# Mutations of a minibinder against a Neocallimastigaceae exonuclease domain-containing protein

The binder covers a loop-rich surface on an exonuclease domain-containing protein from Neocallimastigaceae, formed mainly by the N-terminal segment, a helical tryptophan and a loop near the C-terminus. All structures and binding outcomes described here are predicted by computation, and none is measured.

Target sequence: MKSNKVHQTPQPFKYYCVIDYEATCEEGGGLDYPNEIIEFPAVLVRSWTNTIVDEFHEYVKPVNQPILTQYCKDLTGITQEQVDEADYFPKVLENFEKWLSLYSEFPYENICFVTDGPWDIRDFIRKQCMVSQIERPIYFYKWNNLRKTFKHFYKLDNQKRLNEMLDYLGMTFEGHEHCGLDDTRNITRIVQCMLASKCYFKYNMEYPQSKKQ

Starting binder, a helical protein of 93 residues: MTIEELFEKALDFLFDIDMPTEEFFELYEEFVKENGFEINLYSFLAFAYFTARDKLGDKEIAELIYNLFRELAKKNGEEDVLEEFEKLIKENE

Modelled complex:
């Protein structure tokens, strides 16, 4: 079955949802720093047509670190007023699920989440779920780490950071670096470029499940 | 109805029949390789047709998928692809 008229490429998911969280931080904070999510941006791509169909964007009020450090504000561009006026994470997550439900039924099996590196879904969600006293969402147990997909698709020796991936593709960053929404949009531009090159996006990250015994 | 609208309707329908997305796609890739097809909407609808008919035993869903394939082929002027699909159906009855 060959065609010169059908240009849509089958993909293993109906949607790719790009996420790039911003979180509380302080200068010199190590791997064990108790990050709390303060910005929740997401961009939804319809995979077979390679089109952006929607965006989700909410700020999140931190619980244990209600006052942002100056370092955090300088890095992220997020203001104290933005987090003070925001909902706590459980409500923001509920709003995110309502948004996803416009496109897919829970548990969103036709959506693959895509992140720049493993940290947003592996570590920030883990830390945030502990602070908020909620369970990890079932749909965050498997996802795509774009750095791994990018490395394998282009047969590179090493994973590349966001700006290095853009540079490899002959692209420049659009908008403001370290703005969570603009970072998410630029990660999406990389995803769309790879889709146009007939890349298949599959799960390549898995969060360990607790045994029920 | 435009080609794009037919495509979106076909895609929405396929995801509504509760097939595991990643496992379904792996089996689809095998189907494409075994038959020497290209990865495109036609080969995907053909795979979904046989899955509905032969694995799910759902003749009504299989007929709906066949009708979507036919409408797509007619809108594209690719009746030769439809004839190939119909031959494949007959050979695997």

Each trial mutates the working design, the best so far, and is compared with it. Residues belong to the binder unless identified as the target's.

## Trial 1. Y28H and E78D

With Y28H and E78D, the variant is far inferior by the score and is discarded. In the starting design, Y28 rests against target P10, while loop residue E78 hydrogen-bonds to target S3 and lies along target K5. Both replacements shorten the reach, but the variant cannot be placed reliably, and neither can be blamed alone.

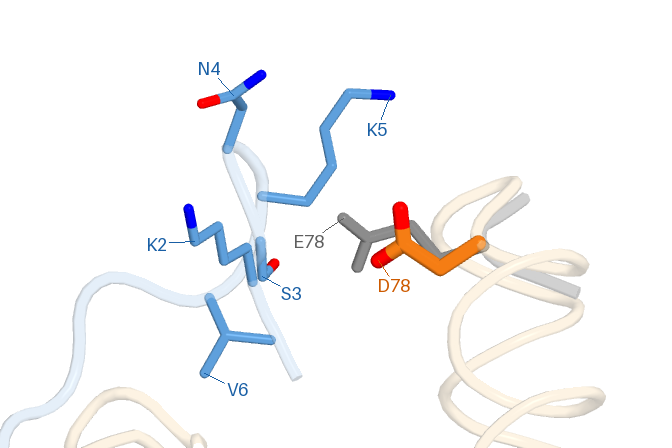
E78D overlaid on the earlier pose beside target K2 to V6, with the old side chain gray, the new one orange and target residues blue. Throughout, dashed lines are the polar contacts of just the one model drawn; the text follows the consensus of the predictions, so the two can differ.

## Trial 2. F7Y and F44Y

F7Y and F44Y leave the score essentially unchanged and are not adopted. F7 in helix 1 contacts target Q8, W48 and T49, whereas Y7 only grazes target Q8. In helix 3, Y44 retains the packing against target P10 and W48. Both hydroxyls appear tolerated, despite the diminished contact at position 7.

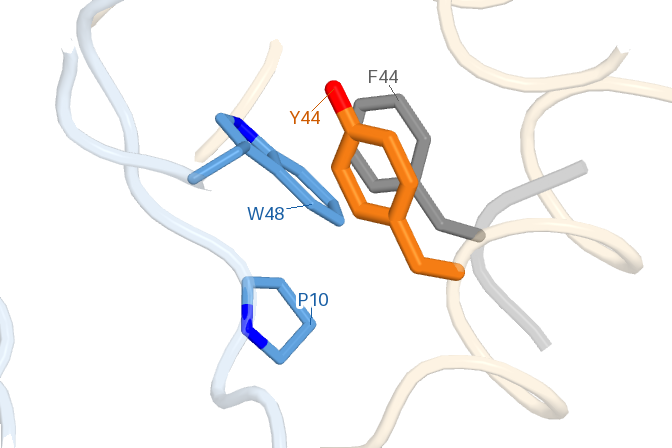
F44Y with target P10 and W48.

## Trial 3. E38Q and F44R

The pair E38Q and F44R is rejected as far inferior by the score. No dependable complex emerges. Loop residue E38 touches target K2 and makes a backbone hydrogen bond with target M1, which glutamine could also form. F44R is the likelier cause, since it brings a charge to the nonpolar rings of target P10 and W48.

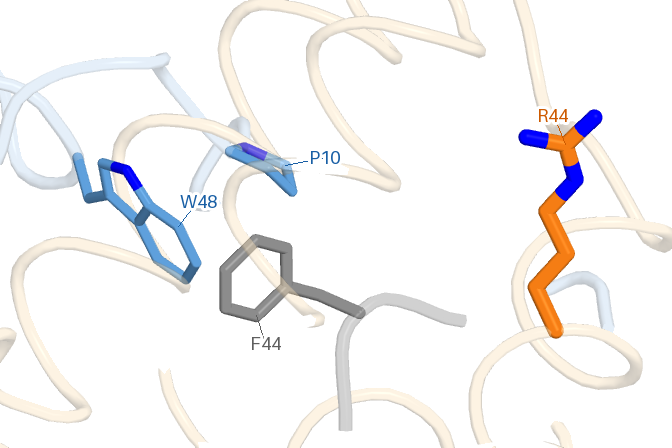
F44R overlaid on the earlier pose, with target P10 and W48.

## Trial 4. F69M and E84W

By the score, F69M with E84W is far inferior, so the starting design stays. F69 in helix 4 and E84 in helix 5 both contact target M1, and E84 also hydrogen-bonds to its backbone. Losing a ring on one side and replacing a carboxylate with bulk on the other may spoil this pocket, although the variant's placement is uncertain.

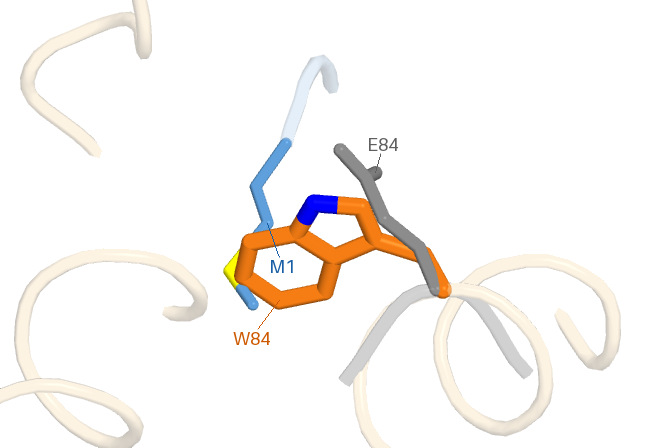
E84W superimposed on the earlier pose near target M1.

## Trial 5. F25R and F37Y

F25R and F37Y give a far inferior score and are dropped. F25 in helix 2 covers target P10, Q11, P12 and Y200, and loop residue F37 touches target M1. The variant has no reliable binding mode. Arginine plausibly suits the proline and tyrosine rings poorly, but its effect is not separated from that of F37Y.

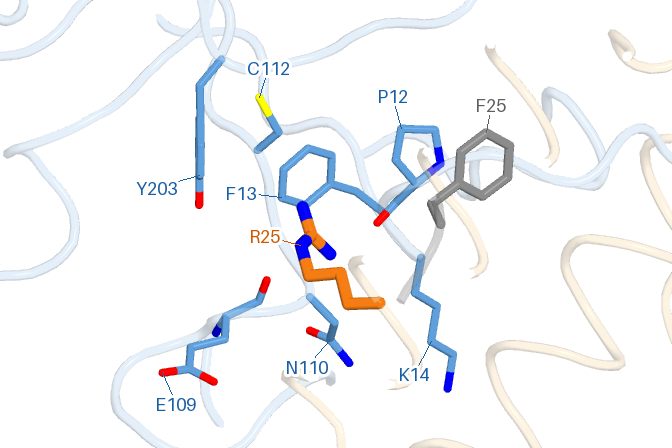
F25R overlaid on the earlier pose, with target residues including P12, F13, K14 and Y203.

## Trial 6. F25I, S43T, E71F and N76E

Combining F25I, S43T, E71F and N76E proves far inferior by the score, and none is kept. The new contacts are uncertain. Isoleucine removes the aromatic face over the target prolines, and threonine adds a branch where S43 brushes target M1. N76 lies against target K5, while E71 has no persistent partner. Any of these changes could contribute.

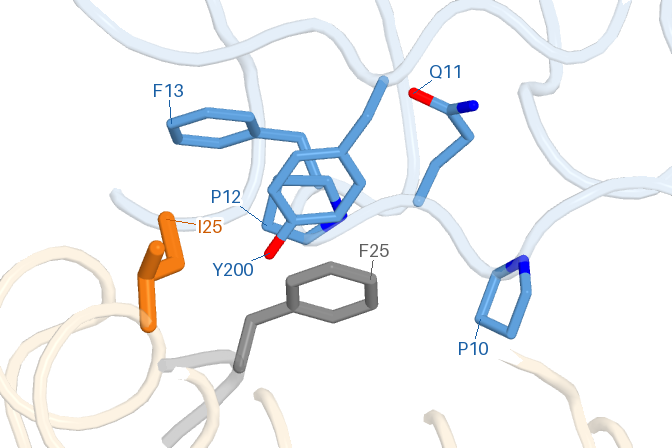
F25I with target P10 to F13 and Y200.

## Trial 7. L11M, F15Y, F25W and E78D

The variant carrying L11M, F15Y, F25W and E78D is superior by the score and becomes the working design. In helix 1, M11 preserves the contact with target W48. Y15 still lies against target F13 and K14, trades packing with target N110 for target W48, and hydrogen-bonds to the backbone of target Q11, which a phenylalanine side chain cannot do. The larger W25 keeps the partners of F25 and also reaches target K202.

D78 retains the hydrogen bond to target S3 and now forms a salt bridge with target K5. Elsewhere, E22 pairs with target K142, and the G77 backbone hydrogen-bonds to target K5. No single mutation can be credited, but the tolerance of E78D here points toward Y28H as the problem in trial 1.

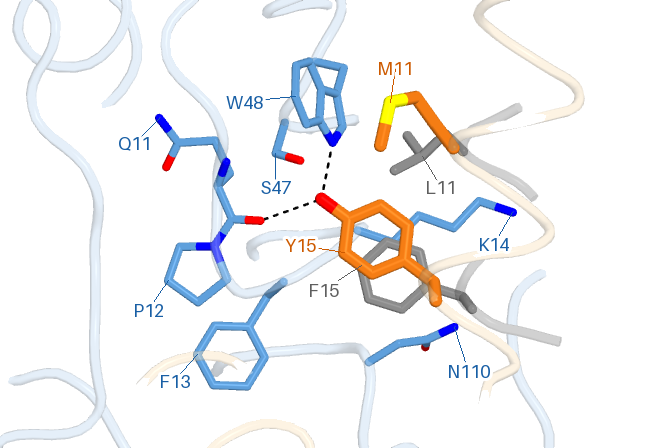
F15Y and L11M with target Q11 to K14, S47, W48 and N110.

## Trial 8. F24R and E26K

F24R and E26K make the design far superior by the score, and both are carried forward. Neither helix 2 position previously holds a steady target contact. R24 now hydrogen-bonds to the backbone of target P12, K26 remains unengaged, and D16 gains a salt bridge with target K14. A long hydrogen-bond donor suits an exposed loop carbonyl, so R24 may be the main contributor, although the charge reversal at position 26 could also matter.

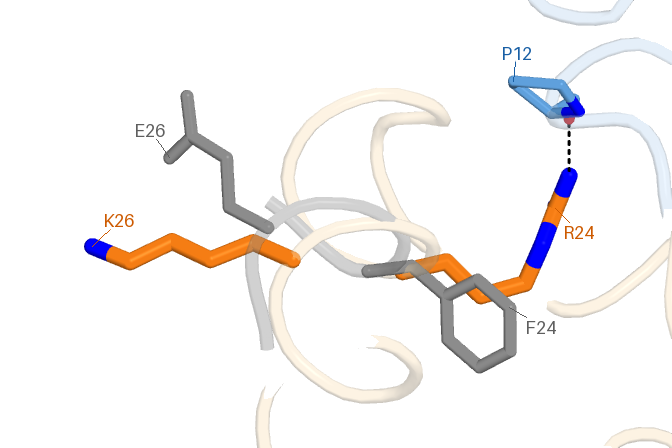
F24R and E26K with target P12.

## Trial 9. K55E and N76D

K55E together with N76D is far inferior by the score and is set aside. K55 in helix 3 has no lasting target contact, and N76 in helix 4 only skims target K5 and V6. Both mutations make the binder more negative, but these sparse contacts do not explain why the variant lacks a trustworthy pose.

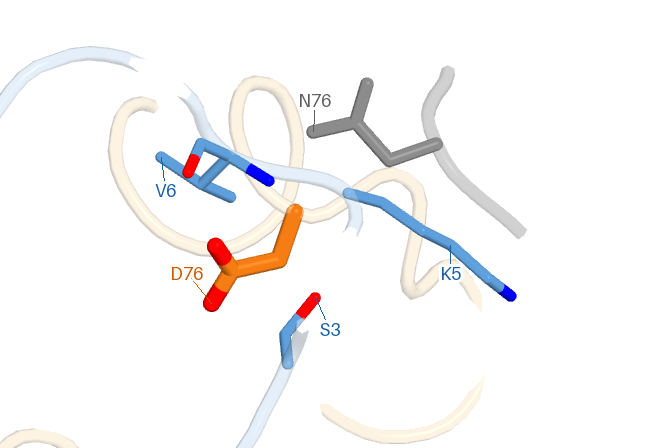
N76D overlaid on the earlier pose, with target S3, K5 and V6.

## Trial 10. F7L and T21P

F7L and T21P yield a superior score and enter the working design. L7 meets target W48 as F7 does. T21 contacts target P12 and F13 and hydrogen-bonds to the backbone of target E109, whereas P21 sits against target F13 and E109 without that bond. R24 gains a hydrogen bond to target N110.

Several contacts disappear: E22 with target K142, W25 with target K202, and G77 with target K5. Proline may compensate by stiffening the start of helix 2, though its effect is not isolated.

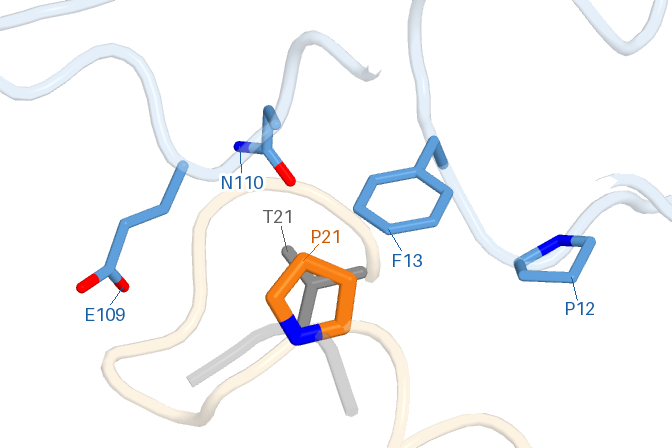
T21P with target P12, F13, E109 and N110.

## Trial 11. Y28S and V81N

The Y28S and V81N variant is inferior by the score and is not retained. In helix 2, the small S28 loses the contact of Y28 with target P10. In helix 5, N81 still touches target M1 and adds a hydrogen bond to the backbone of target K2. That bond apparently cannot offset the missing ring, the added polarity beside the methionine, or both.

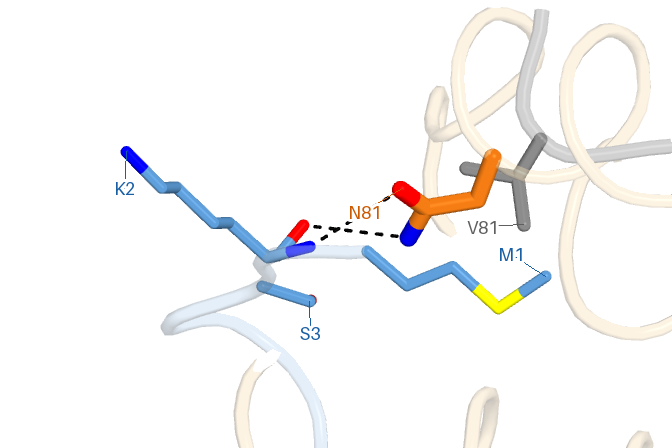
V81N with target M1, K2 and S3.

## Trial 12. M11F, E29Q, E38W and I39P

With M11F, E29Q, E38W and I39P, the score is far inferior, and the working design stands. F11 still meets target W48, but the binder shifts. Q29 loses the salt bridge to target K202, W38 leaves target K2, and P39 leaves target P10 and Y200. F37 and N40 also release target M1, and L41 releases target V6. These clustered losses suggest a distorted loop, possibly caused by the proline.

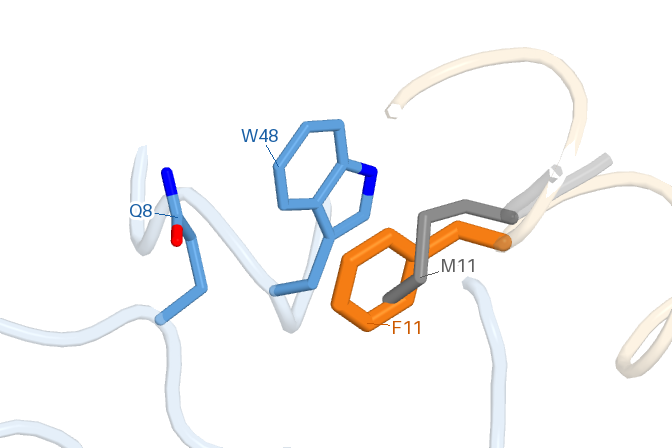
M11F with target Q8 and W48.

## Trial 13. E22V and A46V

E22V and A46V are jointly far inferior by the score and are discarded. E22 in helix 2 contacts target F13 and Y203 and hydrogen-bonds to the latter's backbone. A46 in helix 3 adjoins target M1. Valine cannot supply that bond and may crowd the methionine pocket, but no reliable pose distinguishes these explanations.

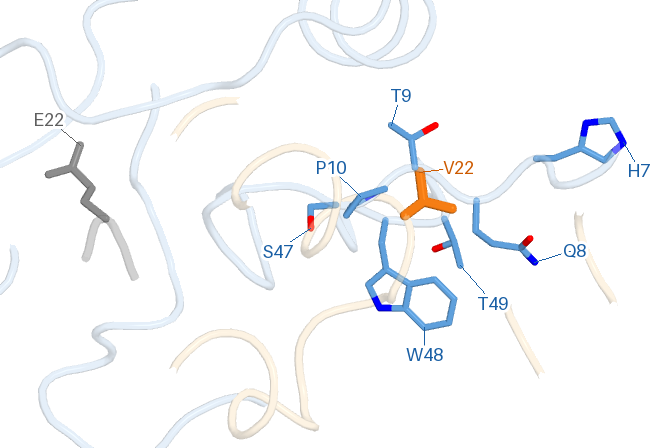
E22V overlaid on the earlier pose, with target H7 to P10 and S47 to T49.

## Trial 14. D12Y and N76D

Pairing D12Y with N76D gives a far inferior score, and neither is kept. In the working design, D12 forms a salt bridge with target K14, and the N76 backbone hydrogen-bonds to target K5. The variant's contacts are unresolved. Tyrosine removes the charge needed for the bridge, but N76D, shared with trial 9, is also suspect.

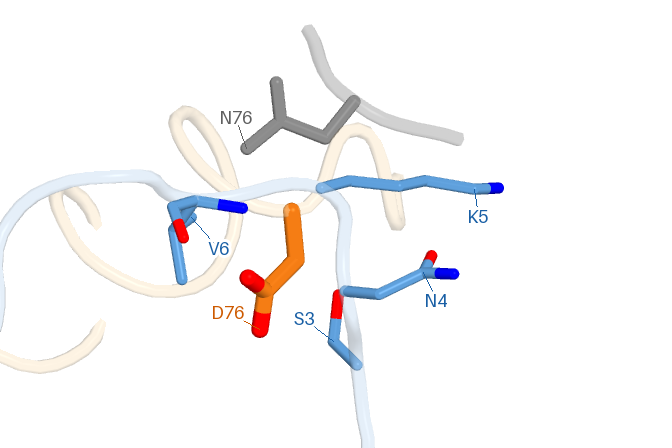
N76D superimposed on the earlier pose beside target S3 to V6.

## Trial 15. W25F and N76D

By the score, W25F with N76D is far inferior and is rejected. W25 spans target P10, Q11, P12 and Y200, whereas the variant has no well-defined placement. Phenylalanine reaches the same residues in the starting design, so suspicion again falls on N76D, although the smaller ring may contribute.

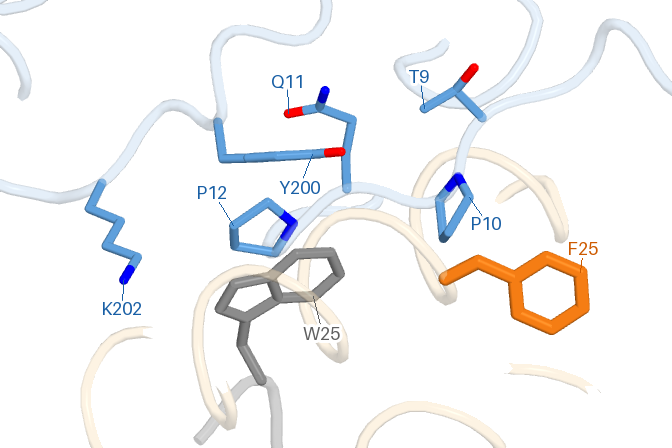
W25F overlaid on the earlier pose, with target T9 to P12, Y200 and K202.

## Trial 16. W25F and N40V

W25F and N40V produce a variant that is far inferior by the score and is not adopted. Its binding mode is uncertain. Loop residue N40 hydrogen-bonds to the backbone of target M1, a role unavailable to a valine side chain. This loss, reduced coverage of the target prolines, or both may be responsible.

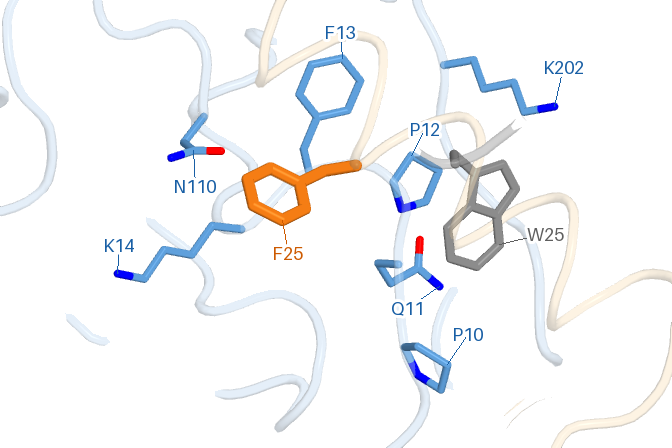
W25F superimposed on the earlier pose, with target P10 to K14, N110 and K202.

## The final design and the target's preferences

The best design comes from trial 10 and is far superior to the start by the score, with a confidently predicted interface. It carries F7L, L11M, F15Y, T21P, F24R, F25W, E26K and E78D.

Final sequence: MTIEELLEKAMDFLYDIDMPPEERWKLYEEFVKENGFEINLYSFLAFAYFTARDKLGDKEIAELIYNLFRELAKKNGDEDVLEEFEKLIKENE

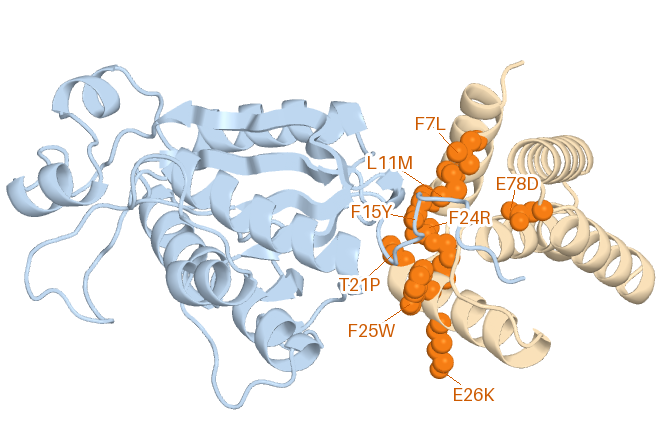
The final complex, with the target pale blue, the binder pale orange and side chains that differ from the start as orange spheres.

The predictions favor a binder that encloses target M1 with nonpolar side chains (F37, Y42, A46, F69, V81 and F85) and holds its backbone through N40 and E84. Around target P10 they favor the aromatic W25, Y28 and F44 alongside I39. Aliphatic L7 and M11 suit target W48, and P21 suits target F13.

Favored polar groups include the donors Y15 and R24 for the backbone of target Q11 and P12, and E22 for that of target Y203. Acidic residues match the lysines: D12 and D16 for target K14, E29 for target K202, and D78 for target K5.

Because every mutation is tested in combination, the cautions are inferences. The predictions favor avoiding arginine at positions 25 and 44, smaller residues at 25 and 28, acidic residues at 76, proline at 39, and added bulk or lost hydrogen bonds around target M1.